This run concerns binders to the HicB-like antitoxin of toxin-antitoxin system domain-containing protein from Ferroplasma sp. Type II.

Target sequence: MRFTVVLEKDEDNIYVATVPALPGCISDGRTVEEAMSNIKEAIQGYIDDMKSDGEPIPHDIDIIGNVELNA

Starting binder design: SRQRIVEDLVRLVIEEVKRRYGKTASEEEVKIIRRWARIQVRIYGLELPEERRRTAKRIAKELGFRFGLKPLEEQQ

Structure prediction before any mutation:
């Protein structure tokens, strides 16, 4: 089972991890490695809760793309 | 407005941390709550109150894990 994680670095140099397929799933870390480790744990807890509630597990997003603009 | 939704989500998370763990959120925890709330509202909008409540529960659980908090329900 795979979930796409999006990392963004905030003004305090903290990496914040979110999961597009799992609304409300969020964590952070001082390094990419820490943030990835923390969001992996958060994803597991999220999925465990959904299974406990009998909810279907959402599919991960299919495609990530980038668009560059001349601005 | 987005700021009002962010403020409501922050309040809900603080309440959920207290409900689930018996803990008043510390200054450090509030800073984390606000950071995460702004991002969640930016991504998902959370214009429905039920969406905010569900998100608050998720955030509170992750904070509990990060700071080693034990839910009141699970204490012996």

Every structure here is a computed model, and every effect on binding is an estimate drawn from such models; none of it has been tested in the laboratory.

## Trial 1: R42K

The R42K variant looks like a worse binder than the starting design, which is the best design so far; that is a prediction, like every outcome below. R42 sits on the binder's helix 2 and forms a salt bridge with the target's E8, a strand residue. K42 forms that salt bridge too, so the positive charge still has its partner. Around it, the binder's R35 gains contact with the target's I14, while the binder's I39 no longer touches E8. Lysine carries its charge on a differently shaped, less extended group than arginine's, and that may be why the swap costs something, though the contacts show only a small change. R42 stays.

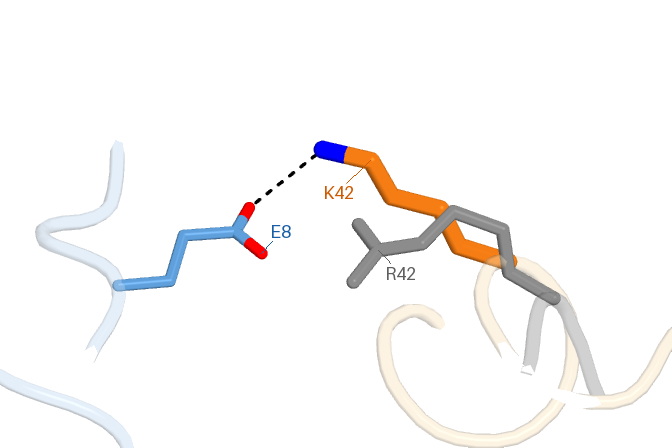
Close-up of R42K near the target's E8, with the old side chain in gray, the new one in orange and the target's residue in blue. Dashes in these pictures mark polar contacts in a single prediction; a bond that most other predictions lack is treated as absent in the text.

## Trial 2: R35F

The R35F form of the binder is predicted to grip the target far less tightly. R35, on helix 2, faces an acidic patch of the target: it forms salt bridges with D10, D12 and D28 and also rests against V16. F35 still touches D10 and V16, but all three salt bridges are gone. Other contacts shift as well. The binder's W36 loses its hydrogen bond to D28, I39 comes away from I26, and Q40 comes away from G24, while Y44 gains contact with P20. A likely reason for the large loss is that an uncharged, greasy ring is a poor match for a cluster of aspartates. The mutation is dropped and R35 is kept.

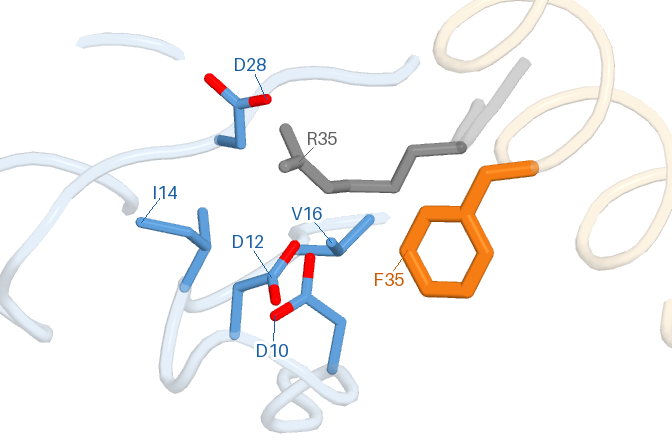
Close-up of R35F beside the target's D10, D12, I14, V16 and D28.

## Trial 3: T55I

Against the best design so far, the T55I variant wins on predicted affinity. Residue 55 lies on the binder's helix 3, close to a loop of the target. T55 makes only slight contact there, with G24. I55 sits firmly against both P23 and G24, and elsewhere R35 picks up contact with I14. Isoleucine is larger and more nonpolar than threonine, so it probably covers this proline-glycine stretch better and hides more greasy surface from water. T55I is carried forward, and the design that contains it becomes the best design so far.

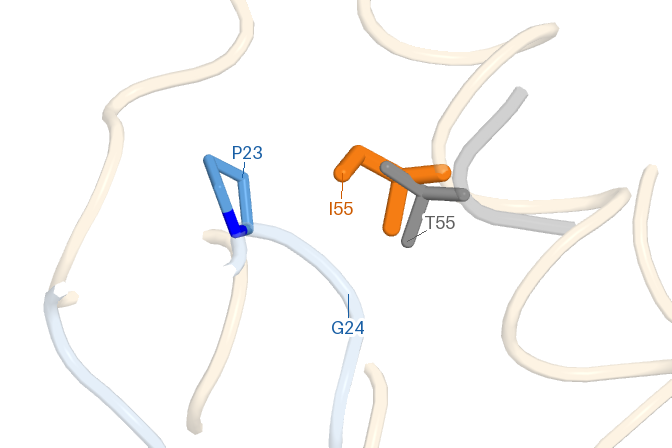
Close-up of T55I against the target's P23 and G24.

## Trial 4: R58L

The interaction made by the R58L variant is predicted to keep about the strength of the best design so far. R58, on helix 3, lies against the target's G24 and Y46 and forms a salt bridge with D49, a helix residue. L58 holds on to G24 and Y46 but has no charge to offer D49. The result suggests that the nonpolar contact made by leucine roughly makes up for the lost salt bridge, or that this salt bridge contributes little in the first place. With no predicted gain, the mutation is not adopted, and R58 remains.

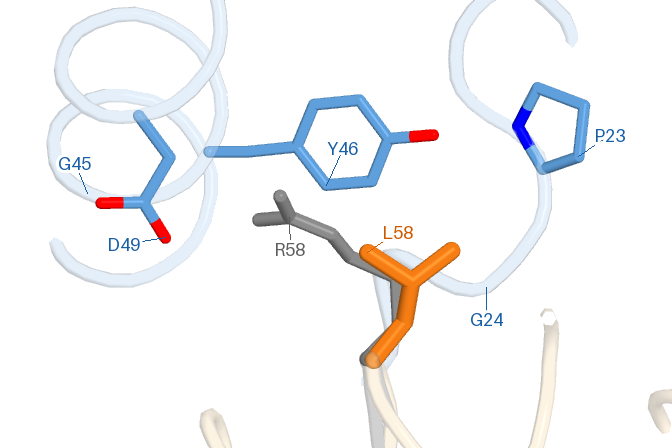
Close-up of R58L near the target's P23, G24, G45, Y46 and D49.

## Trial 5: R42N

Probably, R42N leaves the binder binding the target less tightly. In the best design so far, R42 forms its salt bridge with the target's E8. N42 is shorter and uncharged, and it makes no lasting contact with the target at all. Two neighbors on helix 2 also lose ground: R35 no longer touches I14, and Q40 no longer touches I26. The simplest reading is that asparagine, though polar, can't replace a full positive charge opposite a glutamate. R42 is kept.

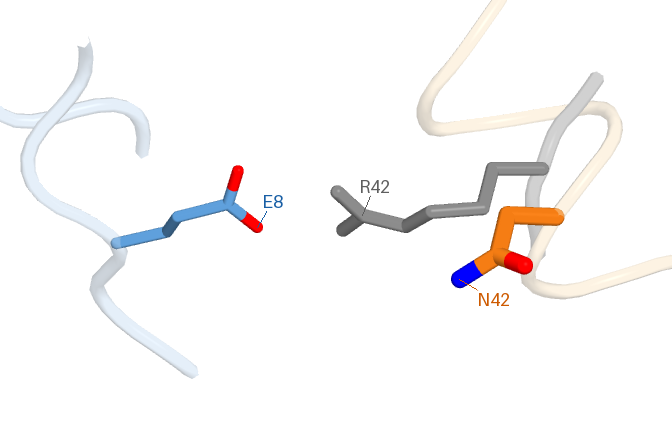
Close-up of R42N near the target's E8.

## Trial 6: I39A

The I39A variant looks like a worse binder than the best design so far, according to the prediction. I39 is a nonpolar residue on helix 2 that nestles against the target's strands, touching E8, V16 and I26. A39 has only slight contact with V16, T18 and I26, and it loses E8 altogether. No other contact changes, so the loss can be read at this one position. Alanine is nonpolar too, but much smaller, and it probably leaves part of the strand surface uncovered. I39 stays in the design.

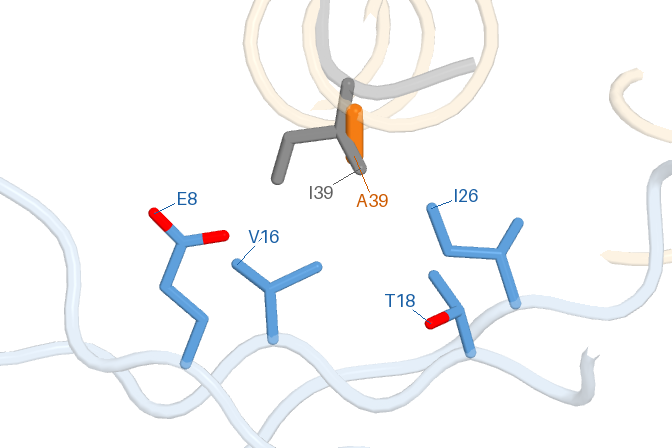
Close-up of I39A over the target's E8, V16, T18 and I26.

## Trial 7: R42A

The R42A form of the binder is predicted to grip the target less tightly. The mutation cuts the side chain back to a single methyl group. Where R42 forms a salt bridge with the target's E8, A42 has no lasting contact with the target, and Q40 also loses its contact with I26. The most likely reason is the lost charge pairing, since alanine has nothing to offer an acidic residue. The mutation is rejected, and the best design so far still carries R42.

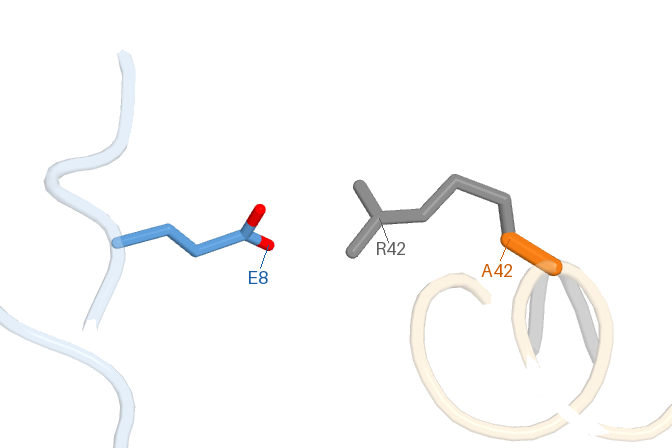
Close-up of R42A near the target's E8.

## Trial 8: R42E

Against the best design so far, the R42E variant loses on predicted affinity. This mutation reverses the charge. The salt bridge between R42 and the target's E8 gives way to two negative charges close together, E42 and E8. I39 also loses its contact with E8, and Q40 its contact with I26. Repulsion between like charges is the probable cause, in addition to the loss of the attraction that arginine supplies. R42 remains in place.

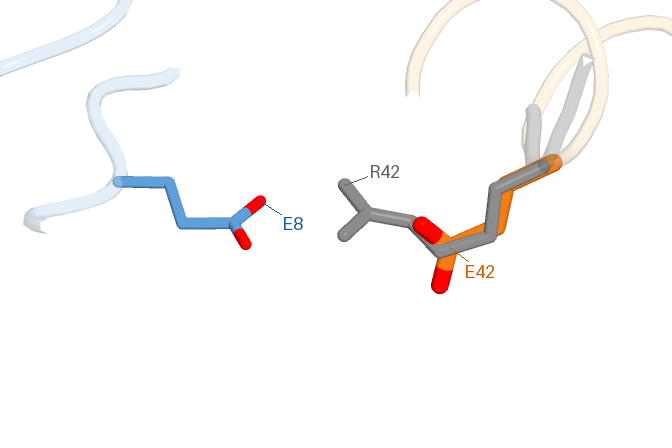
Close-up of R42E near the target's E8.

## Trial 9: Q40M

The interaction made by the Q40M variant is predicted to keep roughly the strength of the best design so far. Q40, on helix 2, lies against the target's G24 and I26, and its side chain makes a hydrogen bond to the backbone of G24. M40 keeps both neighbors but gives up the hydrogen bond. At the same time, I55 loses contact with G24, and E62 loses contact with A42. Methionine is more nonpolar than glutamine, which may suit I26 well enough to offset what is lost. The change brings no predicted gain, so Q40 stays.

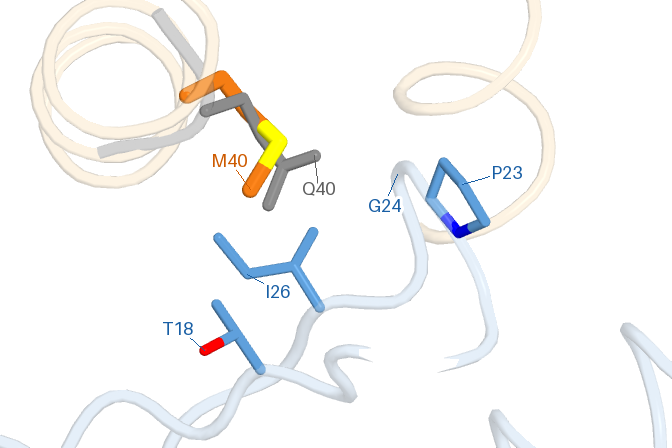
Close-up of Q40M near the target's T18, P23, G24 and I26.

## Trial 10: I59Y

Probably, I59Y leaves the binder binding the target much less tightly. I59 is on helix 3 and makes only slight contact with the target's G24 and I26. For the variant, the model gives no binding pose that can be trusted, so there are no new contacts to compare and the cause can't be read from them. One possibility is that tyrosine, which is bulkier than isoleucine and carries a polar hydroxyl, doesn't fit where I59 sits. I59 is retained.

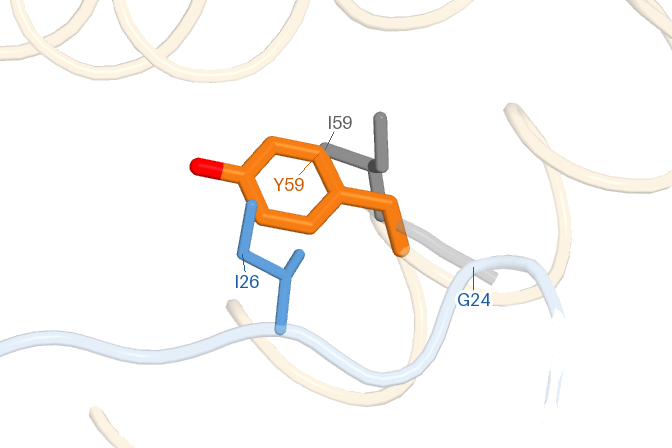
Close-up of I59Y near the target's G24 and I26, with the variant laid onto the earlier design's pose.

## Trial 11: F65R

The F65R variant looks like a better binder than the best design so far, again as a prediction. Residue 65, on helix 3, faces a helix of the target. F65 simply rests against E41, an aromatic ring beside an acid. R65 keeps that contact and adds a salt bridge with E41, and its side chain also makes a hydrogen bond to the backbone of N38. No other contact changes. The gain most likely comes from giving the glutamate an opposite charge to pair with. F65R is carried forward alongside T55I, and the design with both is now the best design so far.

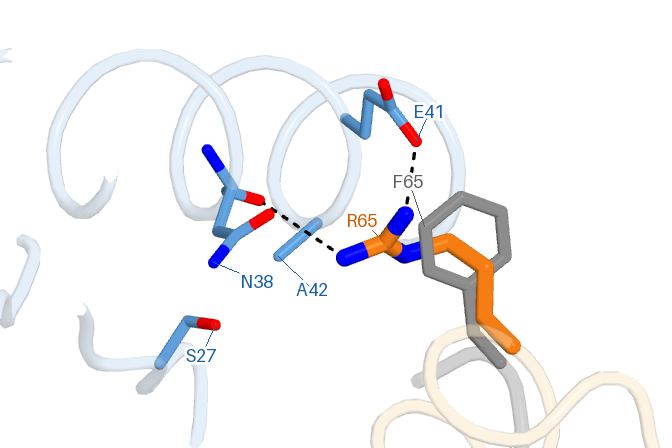
Close-up of F65R near the target's S27, N38, E41 and A42.

## Trial 12: R65H

The R65H form of the binder is predicted to grip the target less tightly. The mutation replaces the new arginine with a smaller side chain that is often uncharged at neutral pH. H65 has only slight contact with the target's E41, and both the salt bridge and the hydrogen bond to the backbone of N38 disappear. Y44 gains a hydrogen bond to the backbone of V19, but R35 loses I14 and E62 loses A42. Histidine is probably too short and too weakly charged to do arginine's work here. R65 stays.

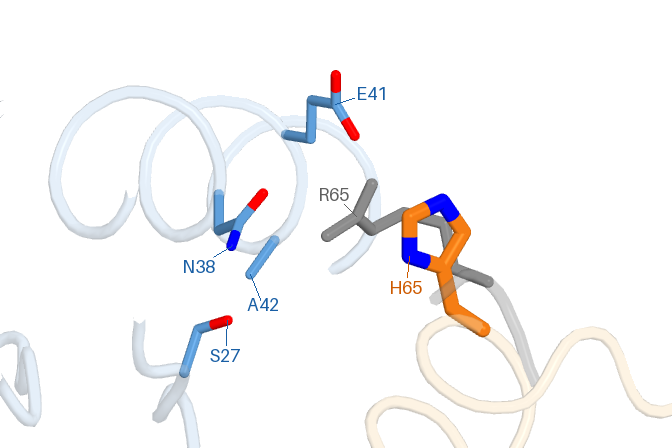
Close-up of R65H near the target's S27, N38, E41 and A42.

## Trial 13: Y44K

Against the best design so far, the Y44K variant loses heavily on predicted affinity. Y44, on helix 2, lies against P23 in a loop of the target. K44 forms a salt bridge with D28 instead, but it does so in a different pose, with the binder placed differently on the target. The new salt bridge evidently doesn't pay for that change in the model. A plausible reason is that a charged lysine is a poor partner for a nonpolar proline, so the original placement is no longer favored. Y44 is kept.

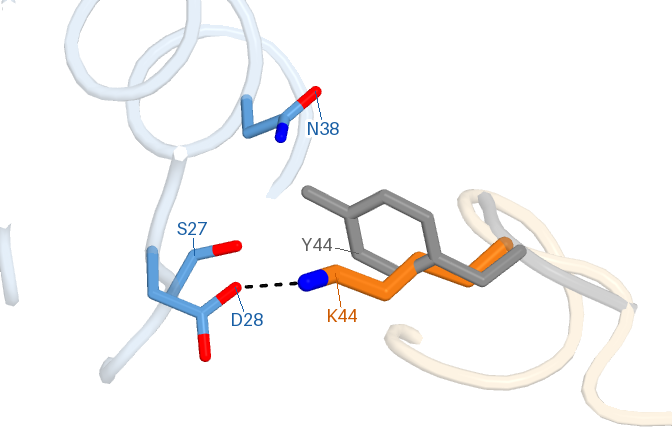
Close-up of Y44K near the target's S27, D28 and N38, with the old binder laid onto the new pose.

## Trial 14: Y44L

The interaction made by the Y44L variant is predicted to keep about the strength of the best design so far. Y44 rests on the target's P23, and L44 does the same, with no other contact gained or lost. Leucine has neither the ring nor the hydroxyl of tyrosine, so what seems to count here is a sizeable nonpolar surface against the proline. A tie isn't enough to replace the current residue, and Y44 remains.

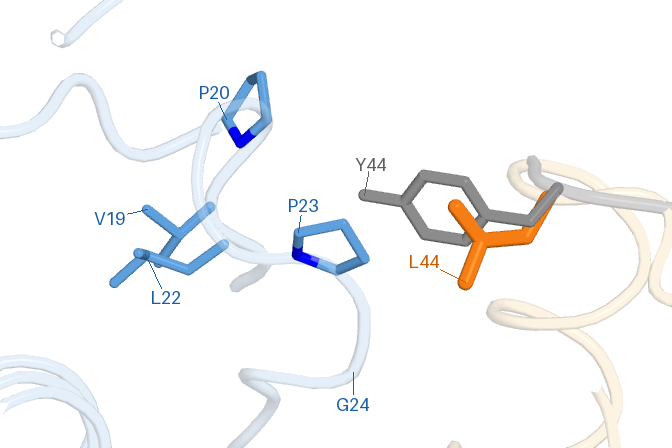
Close-up of Y44L near the target's V19, P20, L22, P23 and G24.

## Trial 15: R65A

Probably, R65A leaves the binder binding the target far less tightly. R65 has a salt bridge with the target's E41, contact along that same residue, and a hydrogen bond to the backbone of N38. A65 has no lasting contact with the target. The loss spreads a little: Q40 comes away from I26, and E62 loses its hydrogen bond to S27. Alanine is small and uncharged, so it can't pair with E41, which is the likeliest reason for so large a drop. R65 is kept.

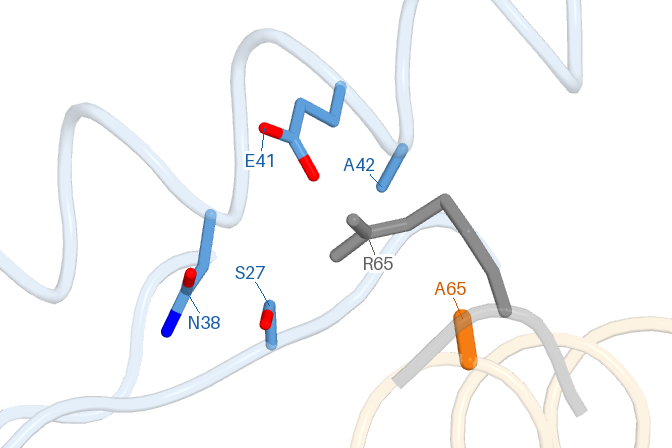
Close-up of R65A near the target's S27, N38, E41 and A42.

## Trial 16: Y44S

The Y44S variant looks like a worse binder than the best design so far, as predicted. Y44's contact with the target's P23 vanishes, and S44 makes no lasting contact of its own. Nearby, Q40 loses both its hydrogen bond to the backbone of G24 and its contact with that residue, and R58 loses its salt bridge with D49. Serine is small and polar, so it probably leaves the proline exposed. The mutation is set aside, and Y44 stays.

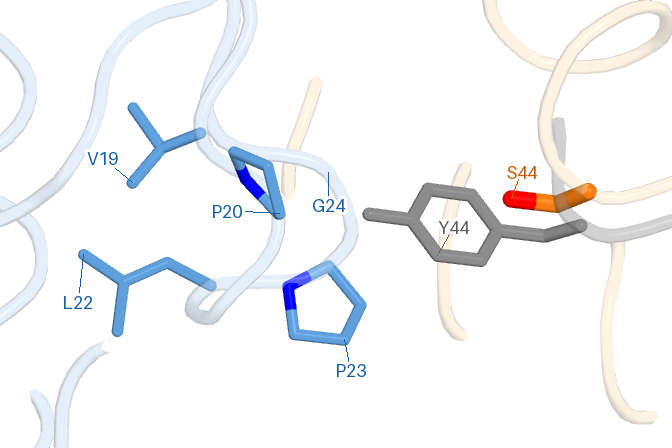
Close-up of Y44S near the target's V19, P20, L22, P23 and G24.

## Trial 17: R42K

The R42K form of the binder is predicted to grip the target less tightly. This is the mutation of the first trial, now made in a design that also carries I55 and R65. Again K42 keeps the salt bridge with the target's E8, and again I39 loses its contact with E8. This time E62 also loses its hydrogen bond to S27, and R65 trades its hydrogen bond to the backbone of N38 for contact with G45. Since the charge pairing survives, the loss may reflect arginine's larger head group, but the contacts don't settle it. R42 remains.

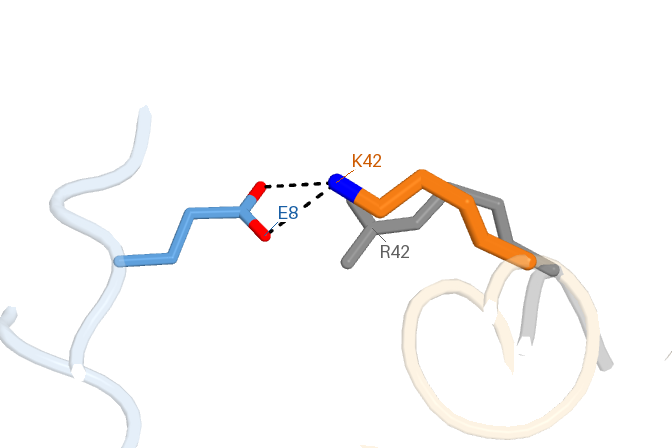
Close-up of R42K near the target's E8, in the design that carries I55 and R65.

## Trial 18: R65E

Against the best design so far, the R65E variant loses on predicted affinity by a wide margin. The mutation puts a negative charge where R65 forms its salt bridge with the target's E41. The model offers no trustworthy pose for this variant, so its actual contacts are unknown. Repulsion between E65 and E41 would be expected if the binder sat as before, and that is a reasonable guess at the cause. R65 is kept.

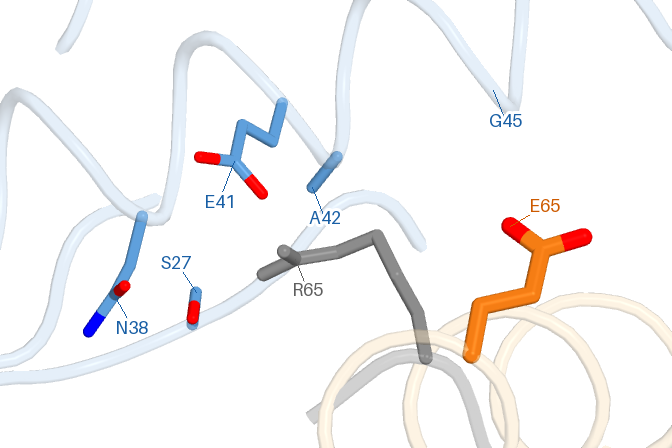
Close-up of R65E near the target's S27, N38, E41, A42 and G45, with the variant laid onto the earlier design's pose.

## Trial 19: R35E

The interaction made by the R35E variant is predicted to keep about the strength of the best design so far. R35 has salt bridges with the target's D10 and D28 and rests against I14 and V16. E35 touches only D10, and its negative charge lies close to those of D10 and E11, which on its own should be unfavorable. Elsewhere, the binder's K31 gains a salt bridge with D12, Y44 gains a hydrogen bond to the backbone of V19, and E62 loses contact with A42. The new contacts may offset the repulsion, but the tie is not fully explained. R35 stays.

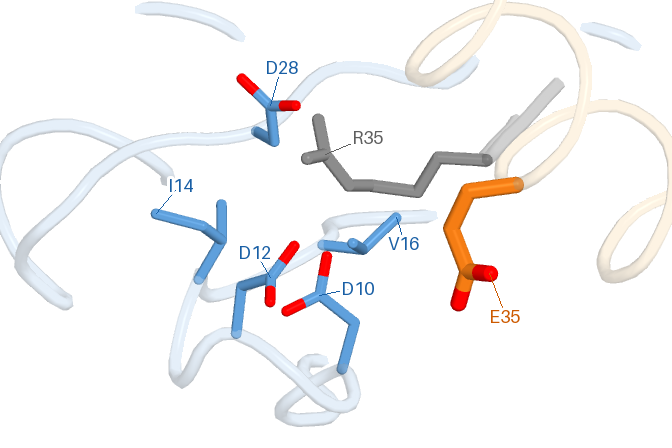
Close-up of R35E near the target's D10, D12, I14, V16 and D28.

## The final design

The best design overall is the start with two mutations, T55I and F65R. It is predicted to bind far better than the starting design, and its modeled interface is a confident one.

Final binder design: SRQRIVEDLVRLVIEEVKRRYGKTASEEEVKIIRRWARIQVRIYGLELPEERRRIAKRIAKELGRRFGLKPLEEQQ

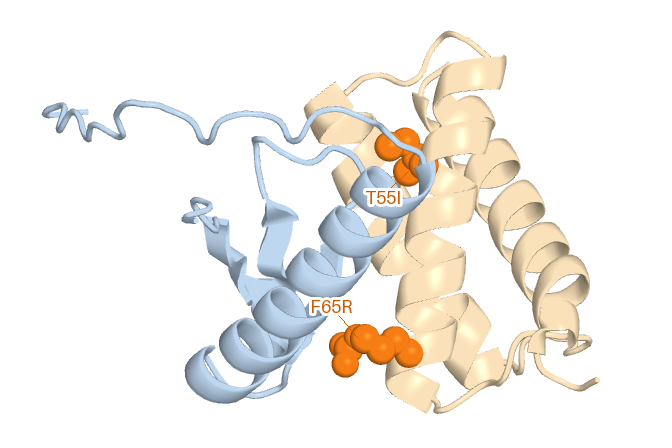
The whole final complex, with the target in pale blue, the binder in pale orange and the side chains that differ from the start as orange spheres.

## What this target wants from a binder

The predictions favor a binder that lays two helices on the target, with nonpolar side chains over its strands and the P23-G24 loop, and positive charges opposite its acids.

Position 65 shows the clearest preference. Arginine, opposite E41 and N38, is favored over phenylalanine, histidine, alanine and glutamate, so a long, positively charged side chain is the one to choose. Position 42, opposite E8, also favors arginine. Asparagine, alanine and glutamate all lose there, and lysine loses twice despite keeping the salt bridge, so a positive charge alone doesn't seem to be enough.

The nonpolar positions need size and the right shape. Position 55 gains from isoleucine against P23 and G24. Position 39 wants something larger than alanine over the strands. Position 44 accepts tyrosine or leucine against P23, but not serine or lysine. Position 59 does poorly with tyrosine, for reasons the model leaves open.

Some positions are more tolerant. Leucine at 58 and methionine at 40 roughly tie with the original residues, so the polar contacts they give up appear replaceable. Position 35 is the puzzle: phenylalanine is far worse among the aspartates, yet glutamate ties, with other contacts shifting in both cases. Arginine is a sensible default there, but the predictions don't show that its charge is essential.

What to avoid, then, is a negative charge facing E8 or E41, a small side chain where the binder must cover nonpolar surface or reach an acid, and a lysine against P23.